Computed redesign of a minibinder against a bacterial pterin pyrophosphokinase

The target was 2-amino-4-hydroxy-6-hydroxymethyldihydropteridine diphosphokinase from an unclassified member of the Fulvivirgaceae, an enzyme of folate biosynthesis; the sequence studied may be one domain of it. The binder was a minibinder of 78 residues. All structures and all outcomes described here were computed, and no binding was measured.

The target sequence was: MNLYFWGYEKMDGIYLLLGTNQGDKPANIKHCLMLIERYLGPITKKSSLYRTDAWGGITKDYFLNMVVCVNTEVTPHLILDQIKKIEGDIGRVRFEKWGDRIIDVDLLYYYDEVIITEDLQVPHPEIQNRLFTLVPLVEIASEQIHPLLQKTNRMLLETCPDELQVELA

The starting binder sequence was: MELSRLRSAARGQTAVVVPANDKGDGNLIVRFYDADGELLQNLPRYVEPGTLERQAELLRRYLSRAFNVEWRVIGVRQ

A model of the two together, with the target as the first chain:
Amino acid sequence: MNLYFWGYEKMDGIYLLLGTNQGDKPANIKHCLMLIERYLGPITKKSSLYRTDAWGGITKDYFLNMVVCVNTEVTPHLILDQIKKIEGDIGRVRFEKWGDRIIDVDLLYYYDEVIITEDLQVPHPEIQNRLFTLVPLVEIASEQIHPLLQKTNRMLLETCPDELQVELA
Amino acid sequence: MELSRLRSAARGQTAVVVPANDKGDGNLIVRFYDADGELLQNLPRYVEPGTLERQAELLRRYLSRAFNVEWRVIGVRQ
Repeated sequence: MNLYFWGYEKMDGIYLLLGTNQGDKPANIKHCLMLIERYLGPITKKSSLYRTDAWGGITKDYFLNMVVCVNTEVTPHLILDQIKKIEGDIGRVRFEKWGDRIIDVDLLYYYDEVIITEDLQVPHPEIQNRLFTLVPLVEIASEQIHPLLQKTNRMLLETCPDELQVELA
Repeated sequence: MELSRLRSAARGQTAVVVPANDKGDGNLIVRFYDADGELLQNLPRYVEPGTLERQAELLRRYLSRAFNVEWRVIGVRQ
């Protein structure tokens, strides 16, 4: 006896922003992708890797950013716990001075949910303000609607006030 | 509401939060007003359950960060 059949597949809805400005930056991103798949689930989309020069190129330091979509049943607060674990694992492996973070991972969207708690803010409050977030995000999720702002990521990119330029790495 | 009007309301820096129901479940209606006191937008939102004052504070911090300007959020029981 079939009790019922769920007639649609889950849509893409869980997006993470990866960033690194220290060490072997491409290797840090590659390591982060492996840990995301291990701890959270399959990566179903990933953007190109993007470069942002800190302070308009005044220093030789630069950021690399990538956005990924993850297929996972892990709940939003548990995703936050796994993110902290991933960030710690990558920092521990480097043998560099402790206290400096080598990788940052941010939860950008969890479907169309708005979750505002002491520890977790989804959608991430800075999505609309940062080109290094919006450029890779629009590459893989142009039509995802921001549930608070009621605009697609494409529309948010068009009106983003950020002047810090972002290039393909 | 258009994003540009919402960003203009953010410069007025005031939102009013009202419980969406009498259940205490964290569902809110957030009302954004311009500097002249005209209602710009009325949005349902979820903020972690708690007192209305706590929910208003969490929302104030979120909006202040999202728009990079200090917000005032007023909780009103109905």

The site on the target combined a strand, V114 to T117, with the neighbouring Q121 and V122, the loop residues E118, P123, P125 and E126, the start of a helix at Q128 and N129, and a second loop from H146 to Q150. It was therefore largely hydrophobic, with acidic residues at E118 and E126. The starting binder met it mainly with its helix 1, where R54 and R61 formed salt bridges with target E118, R65 paired with target E126, and Y62 lay across target I116, Q121, P125 and L148. Strand 4 and the loop after it contributed V47 and E48, which touched target I116 and T117. Far from these, the side chain of R7 hydrogen-bonded to the backbone of target T159.

The first mutant carried three edits: R to Y at position 7, N to R at position 27 and Y to R at position 33. It was predicted to outbind the parent sequence by a wide margin. Y7 lost the bond to target T159, and positions 27 and 33 touched no target residue before or after. Elsewhere, the backbone of binder Y46 gained hydrogen bonds with target V114 and I116, while A66 lost its contact with target P125. The direct contacts of the edited residues do not explain the gain. All three edits were carried forward.

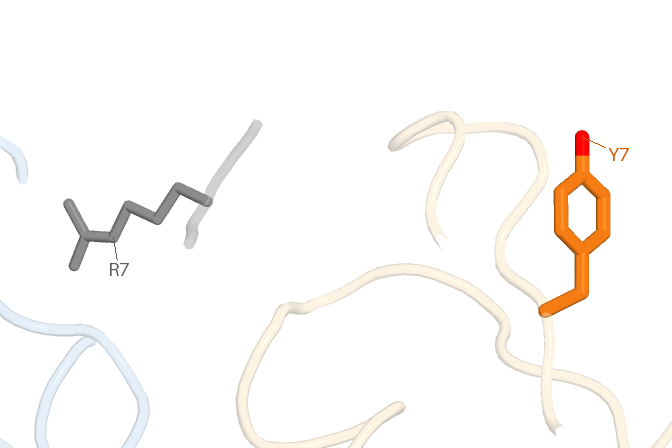
R to Y at position 7, with the old side chain in gray and the new one in orange, the old binder being laid onto the new pose; no target residue, which would be blue, is close enough to be drawn. Dashes in these pictures mark polar contacts in a single prediction; some don't hold up in repeat predictions, and the text doesn't count them.

In the next mutant, with Q to R at position 41 and F to S at position 67, the interaction with the target was predicted to be greatly weakened. Q41, on strand 4, had rested on target Q150; R41 instead lay against target P147 and hydrogen-bonded through its side chain to the backbone of D112 and P147. F67, on helix 1, had covered target L148 and L149, whereas S67 made only slight contact with target Q128. The loss of a large aromatic group from a leucine pair probably contributed, although the edits were not separated. The parent sequence stayed as it was.

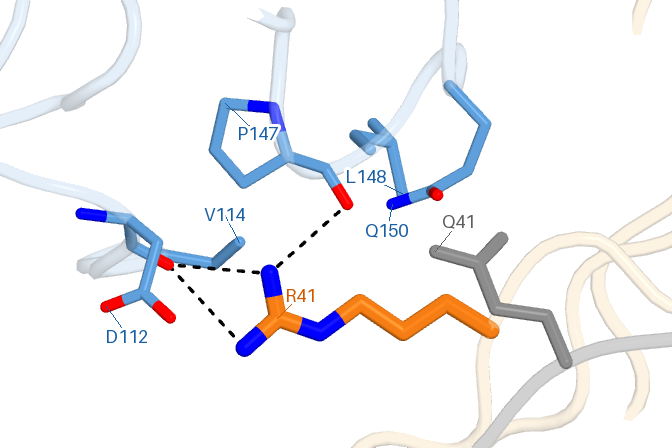
Q to R at position 41, shown with target residues D112, V114, P147, L148 and Q150.

Due to E to Q at position 48 and A to V at position 66, the interaction was predicted to be reinforced, by a clear margin. E48 had touched target T117, bonded through its side chain to the backbone of target E118, and sat near the like charge of target D119; Q48 kept only the contact with T117. V66 retained the backbone hydrogen bond of A66 to target Q128 and added contact with target P125, L148 and L149. The added hydrophobic surface at position 66 is a plausible reason, but the pair was tested together. Both edits entered the parent sequence.

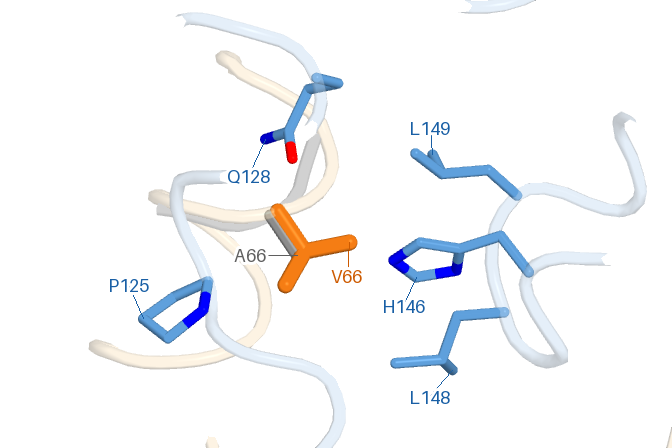
A to V at position 66, shown with target residues P125, Q128, H146, L148 and L149.

For the mutant with R to A at position 65 and V to A at position 66, the predicted affinity class was severely compromised. R65 had lain along target P125 and E126 and formed a salt bridge with E126; A65 kept only its backbone hydrogen bond to target Q128. A66 likewise kept its backbone bond to Q128 but lost target P125, L148 and L149. The likeliest reason is the shortening of two neighbouring side chains, which left this part of the site poorly covered. Neither edit was kept.

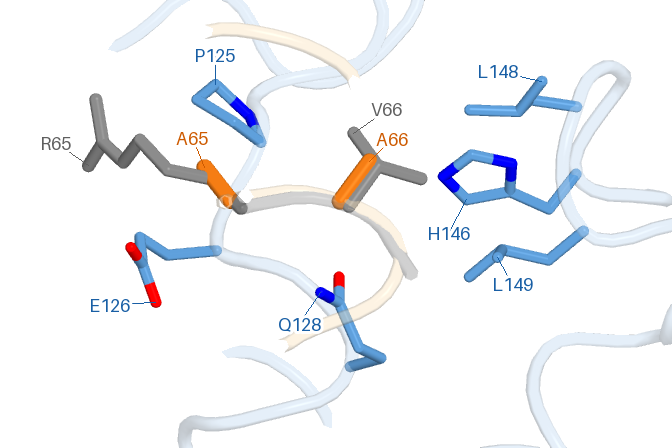
R to A at position 65 and V to A at position 66, shown with target residues P125, E126, Q128, H146, L148 and L149.

Introduced together into the parent sequence, Y to H at position 46 and L to N at position 58 were predicted to be a large setback for binding. Y46, on strand 4, had made light contact with target V114 through T117, and H46 reached only V114 and I115. On helix 1, L58 had rested on target E118, while N58 made only marginal contact with I116, T117 and E118. Both replacements were more polar, which may suit this strand poorly, but such small changes in contact do not fully account for the size of the loss. The parent sequence was retained.

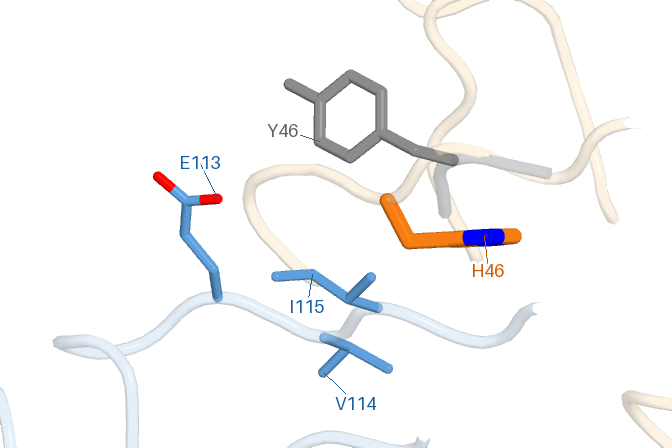
Y to H at position 46, shown with target residues E113, V114 and I115.

With L to V at position 43 and P to L at position 44, the binder was predicted to bind the target far less tightly. L43 had lain against target V114 and L148, and P44 had lightly touched V114; neither replacement held a steady contact. Nearby, F32 lost target L148, and Q41 lost its side-chain bonds to the backbone of L148 and to Q150. Valine is shorter than leucine and may not have filled the same space, though the edit at position 44 could also have disturbed the strand. Both edits were dropped.

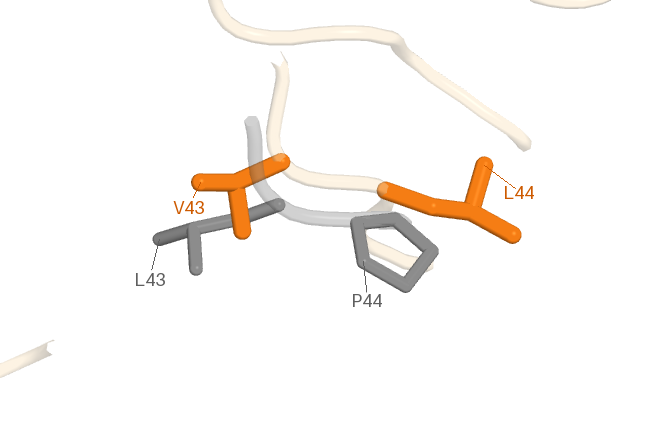
L to V at position 43 and P to L at position 44, the old binder being laid onto the new pose; no target residue is close enough to be drawn.

The mutant with R to F at position 45 and Y to Q at position 62 was predicted to outbind the parent sequence clearly. R45 had touched target I116, whereas F45 covered V114, I116 and L148. Q62 gave up the contacts of Y62 with target P125 and L148 but kept those with I116 and Q121, together with the side-chain bond to the backbone of P123. Strand 4 also gained backbone hydrogen bonding, from Y46 to target V114 and from the adjoining Q48 to I116. An aromatic side chain at position 45 plausibly suited the hydrophobic strand, but the gain belongs to the pair. Both edits were carried forward.

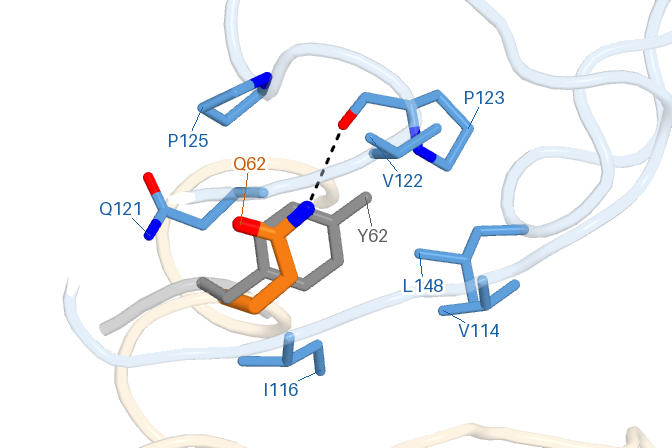
Y to Q at position 62, shown with target residues V114, I116, Q121, V122, P123, P125 and L148.

In the mutant with Q to E at position 48, Q to Y at position 62 and S to T at position 64, the interaction with the target was predicted to be greatly weakened. E48 kept every contact of Q48, Y62 regained target P125 and L148, and position 64 touched nothing steadily in either form. The losses lay on strand 4, where Q41 and L43 let go of target L148 and Y46 of T117. A negative charge at position 48, close to target E118, may have been unfavourable. The parent sequence was unchanged.

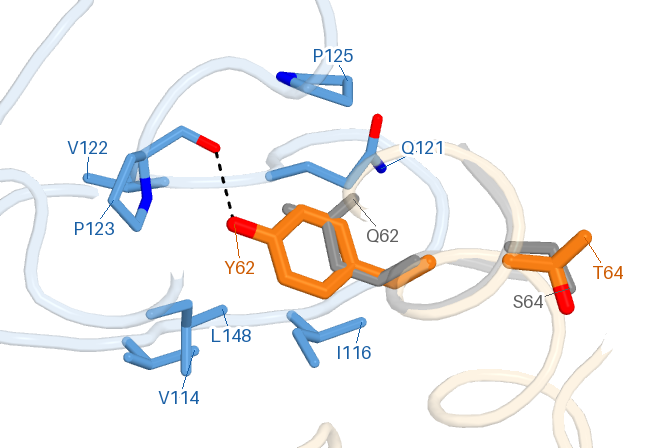
Q to Y at position 62 and S to T at position 64, shown with target residues V114, I116, Q121, V122, P123, P125 and L148.

Due to R to E at position 31 and Q to Y at position 62, the interaction was predicted to be undermined, plainly but not drastically. Position 31 had no steady contact before or after. Y62 again added target P125 and L148, and again Q41 and L43 lost L148 while Y46 lost T117. The bulk of tyrosine may have cost more on strand 4 than it gained on the helix, although an effect of the charge reversal at position 31 cannot be excluded. Q62 and R31 therefore remained.

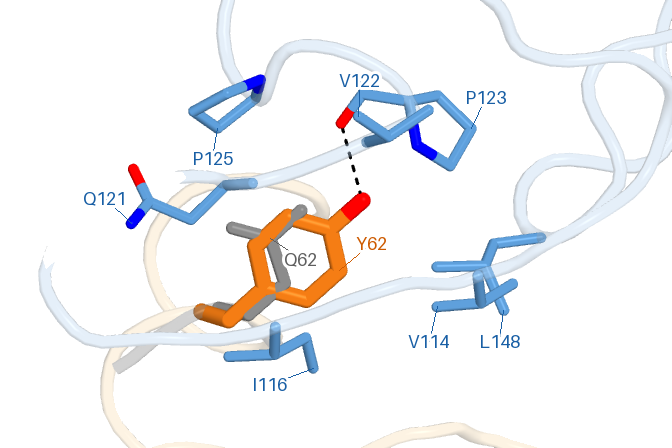
Q to Y at position 62, shown with target residues V114, I116, Q121, V122, P123, P125 and L148.

For the mutant with L to F at position 58 and R to V at position 61, the predicted affinity class was severely compromised. F58 extended the contact of L58 with target E118 to include I116 and T117, while V61 lost the slight contact of R61 with E118. Elsewhere, Q41 and L43 lost target L148, and Q48 lost its backbone bond with I116. The larger ring may have shifted the binder away from its strand 4 contacts. Neither edit was adopted.

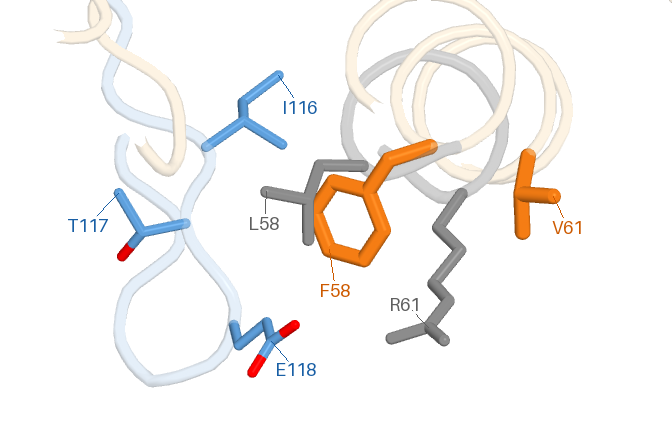
L to F at position 58 and R to V at position 61, shown with target residues I116, T117 and E118.

Introduced into this binder, Q to E at position 41 and R to E at position 54 were together predicted to be a large setback for binding. Q41 had bonded through its side chain to the backbone of target L148, and R54 had formed a salt bridge with target E118; both interactions vanished. L43 also lost L148, and Q62 its bond to the backbone of P123. Placing a negative charge opposite E118 probably caused repulsion. The parent sequence was kept.

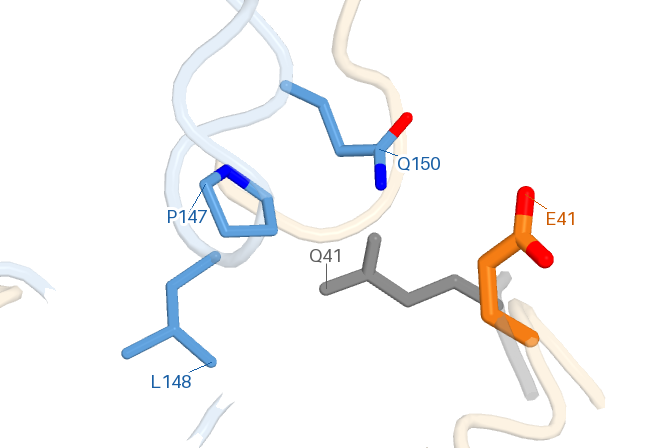
Q to E at position 41, shown with target residues P147, L148 and Q150.

With R to F at positions 54 and 65, the binder was predicted to bind the target about as tightly as before. F54 still rested on target E118 and F65 on P125 and E126, but both salt bridges were lost, as was the backbone bond from position 65 to Q128. The retained contact of the large aromatic rings may have offset the missing charges. As there was no gain, both arginines stayed.

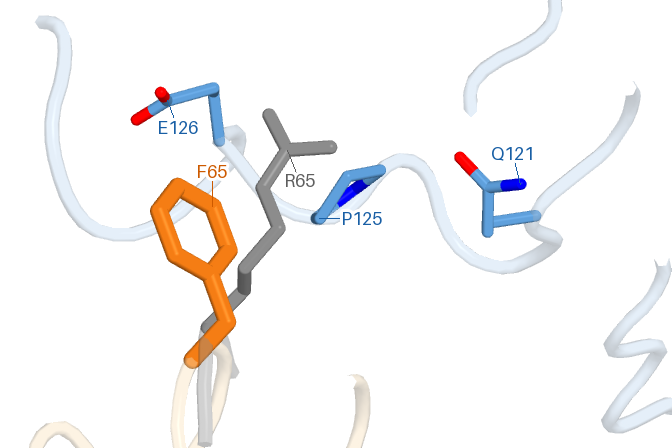
R to F at position 65, shown with target residues Q121, P125 and E126.

The mutant with F to R at position 45 and Q to E at position 48 was predicted to underperform the parent sequence by a wide margin. F45 had covered target V114, I116 and L148, and Q48 had held T117, I116 and E118, but the mutant's placement on the target was too uncertain for its contacts to be read. Exchanging an aromatic group for a charged one on a hydrophobic surface is a likely contributor, yet arginine had occupied position 45 in earlier parents, so the combination may matter. Both edits were discarded.

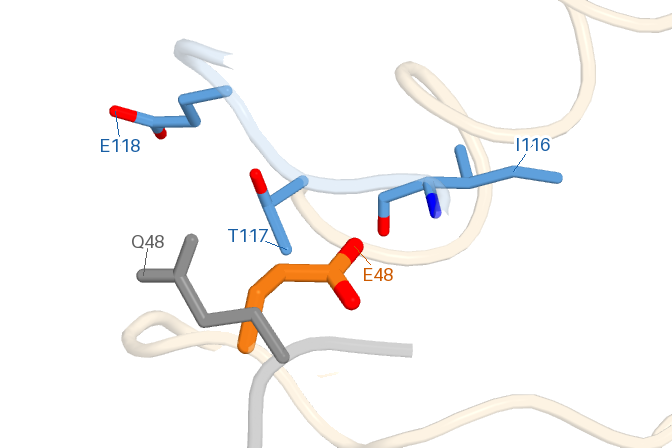
Q to E at position 48, shown with target residues I116, T117 and E118.

In the mutant with F to K at position 32, Y to W at position 46 and R to N at position 54, the interaction with the target was predicted to be greatly weakened. K32 lost a light contact with target L148, and N54 lost the salt bridge with E118. W46 preserved the contacts of Y46 with V114 through T117, and L58 even gained I116 and T117. The lost contacts at positions 32 and 54 may have contributed, but they seem too few to explain so large a drop. The parent sequence stood.

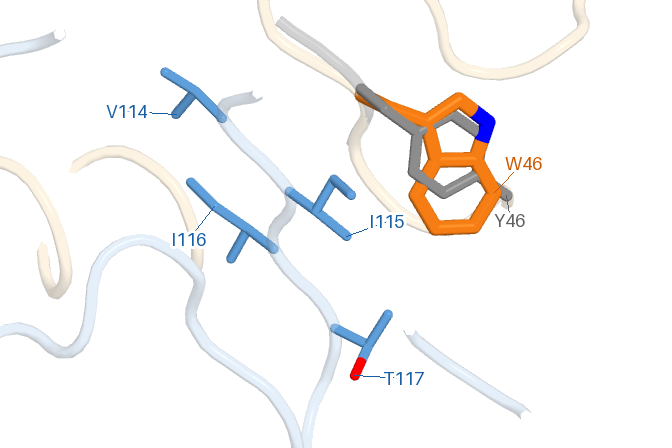
Y to W at position 46, shown with target residues V114, I115, I116 and T117.

Due to Q to N at position 41 and P to Y at position 44, the interaction was predicted to be severely undermined. Q41 had bonded to the backbone of target L148 and P44 had lightly touched V114; the model could not settle the mutant on the site, so no new contacts can be described. Asparagine is shorter than glutamine and may not have reached L148, though the bulk added at position 44 is an equally open explanation. Neither edit was kept.

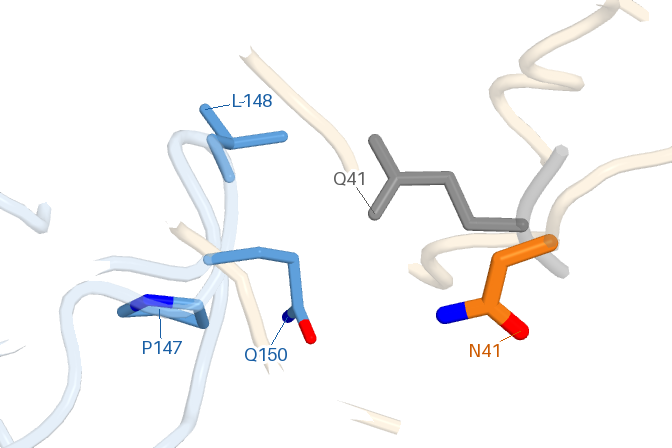
Q to N at position 41, the variant being laid onto the earlier design's pose, shown with target residues P147, L148 and Q150.

For the mutant with Q to T at position 41, Q to H at position 48 and V to F at position 66, the predicted affinity class was again severely compromised. The parent side chains had held target L148 from position 41, T117 and E118 from position 48, and P125, L148 and L149 from position 66. The mutant had no dependable pose. Phenylalanine may have been too large for the space filled by V66, but the three edits cannot be told apart. The parent sequence was left unaltered.

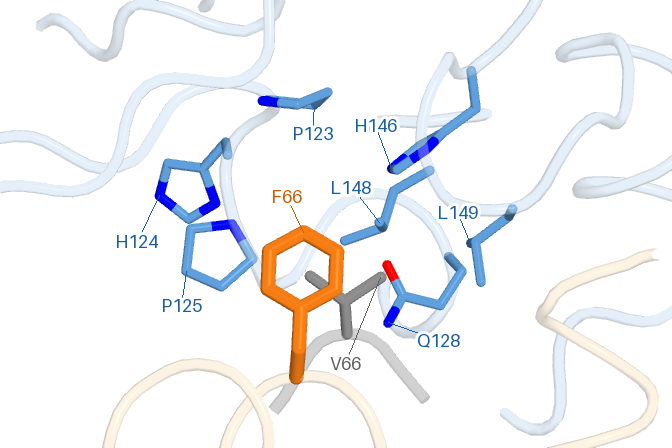
V to F at position 66, shown with target residues P123, H124, P125, Q128, H146, L148 and L149.

The best design overall thus carried R7Y, N27R, Y33R, R45F, E48Q, Y62Q and A66V, and was predicted to bind far better than the starting binder. Its sequence was: MELSRLYSAARGQTAVVVPANDKGDGRLIVRFRDADGELLQNLPFYVQPGTLERQAELLRRQLSRVFNVEWRVIGVRQ

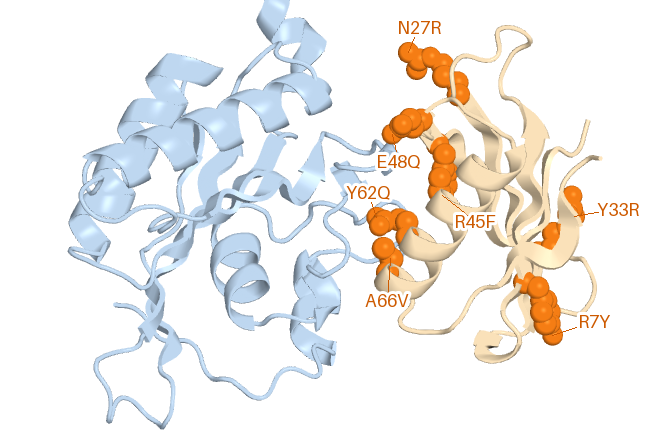
The whole final complex, with the target in pale blue, the binder in pale orange and the side chains that differ from the starting binder as orange spheres.

Taken together, the predictions favor a binder that covers the target's hydrophobic strand and its L148–L149 loop while respecting the acidic residues beside them. On strand 4, they favor leucine at position 43, phenylalanine at 45 and tyrosine at 46. Glutamine at 41 appears valuable for its bond to the backbone of L148, since every replacement tried there accompanied a large loss, though never alone. At position 48, neutral glutamine is favored over glutamate near E118. On helix 1, leucine at 58, valine at 66 and phenylalanine at 67 supply hydrophobic contact; at 66, alanine appeared too small and phenylalanine possibly too large. Glutamine at 62 seems to fit better than tyrosine alongside F45. Arginines at 54 and 65 suit E118 and E126, but large aromatic groups there were predicted to serve about as well, so contact may matter as much as charge. What to avoid is negative charge facing E118, small or polar side chains against the leucines, and added bulk that costs strand 4 its contacts. Because the edits were always tested in combination, these remain preferences rather than rules for single positions.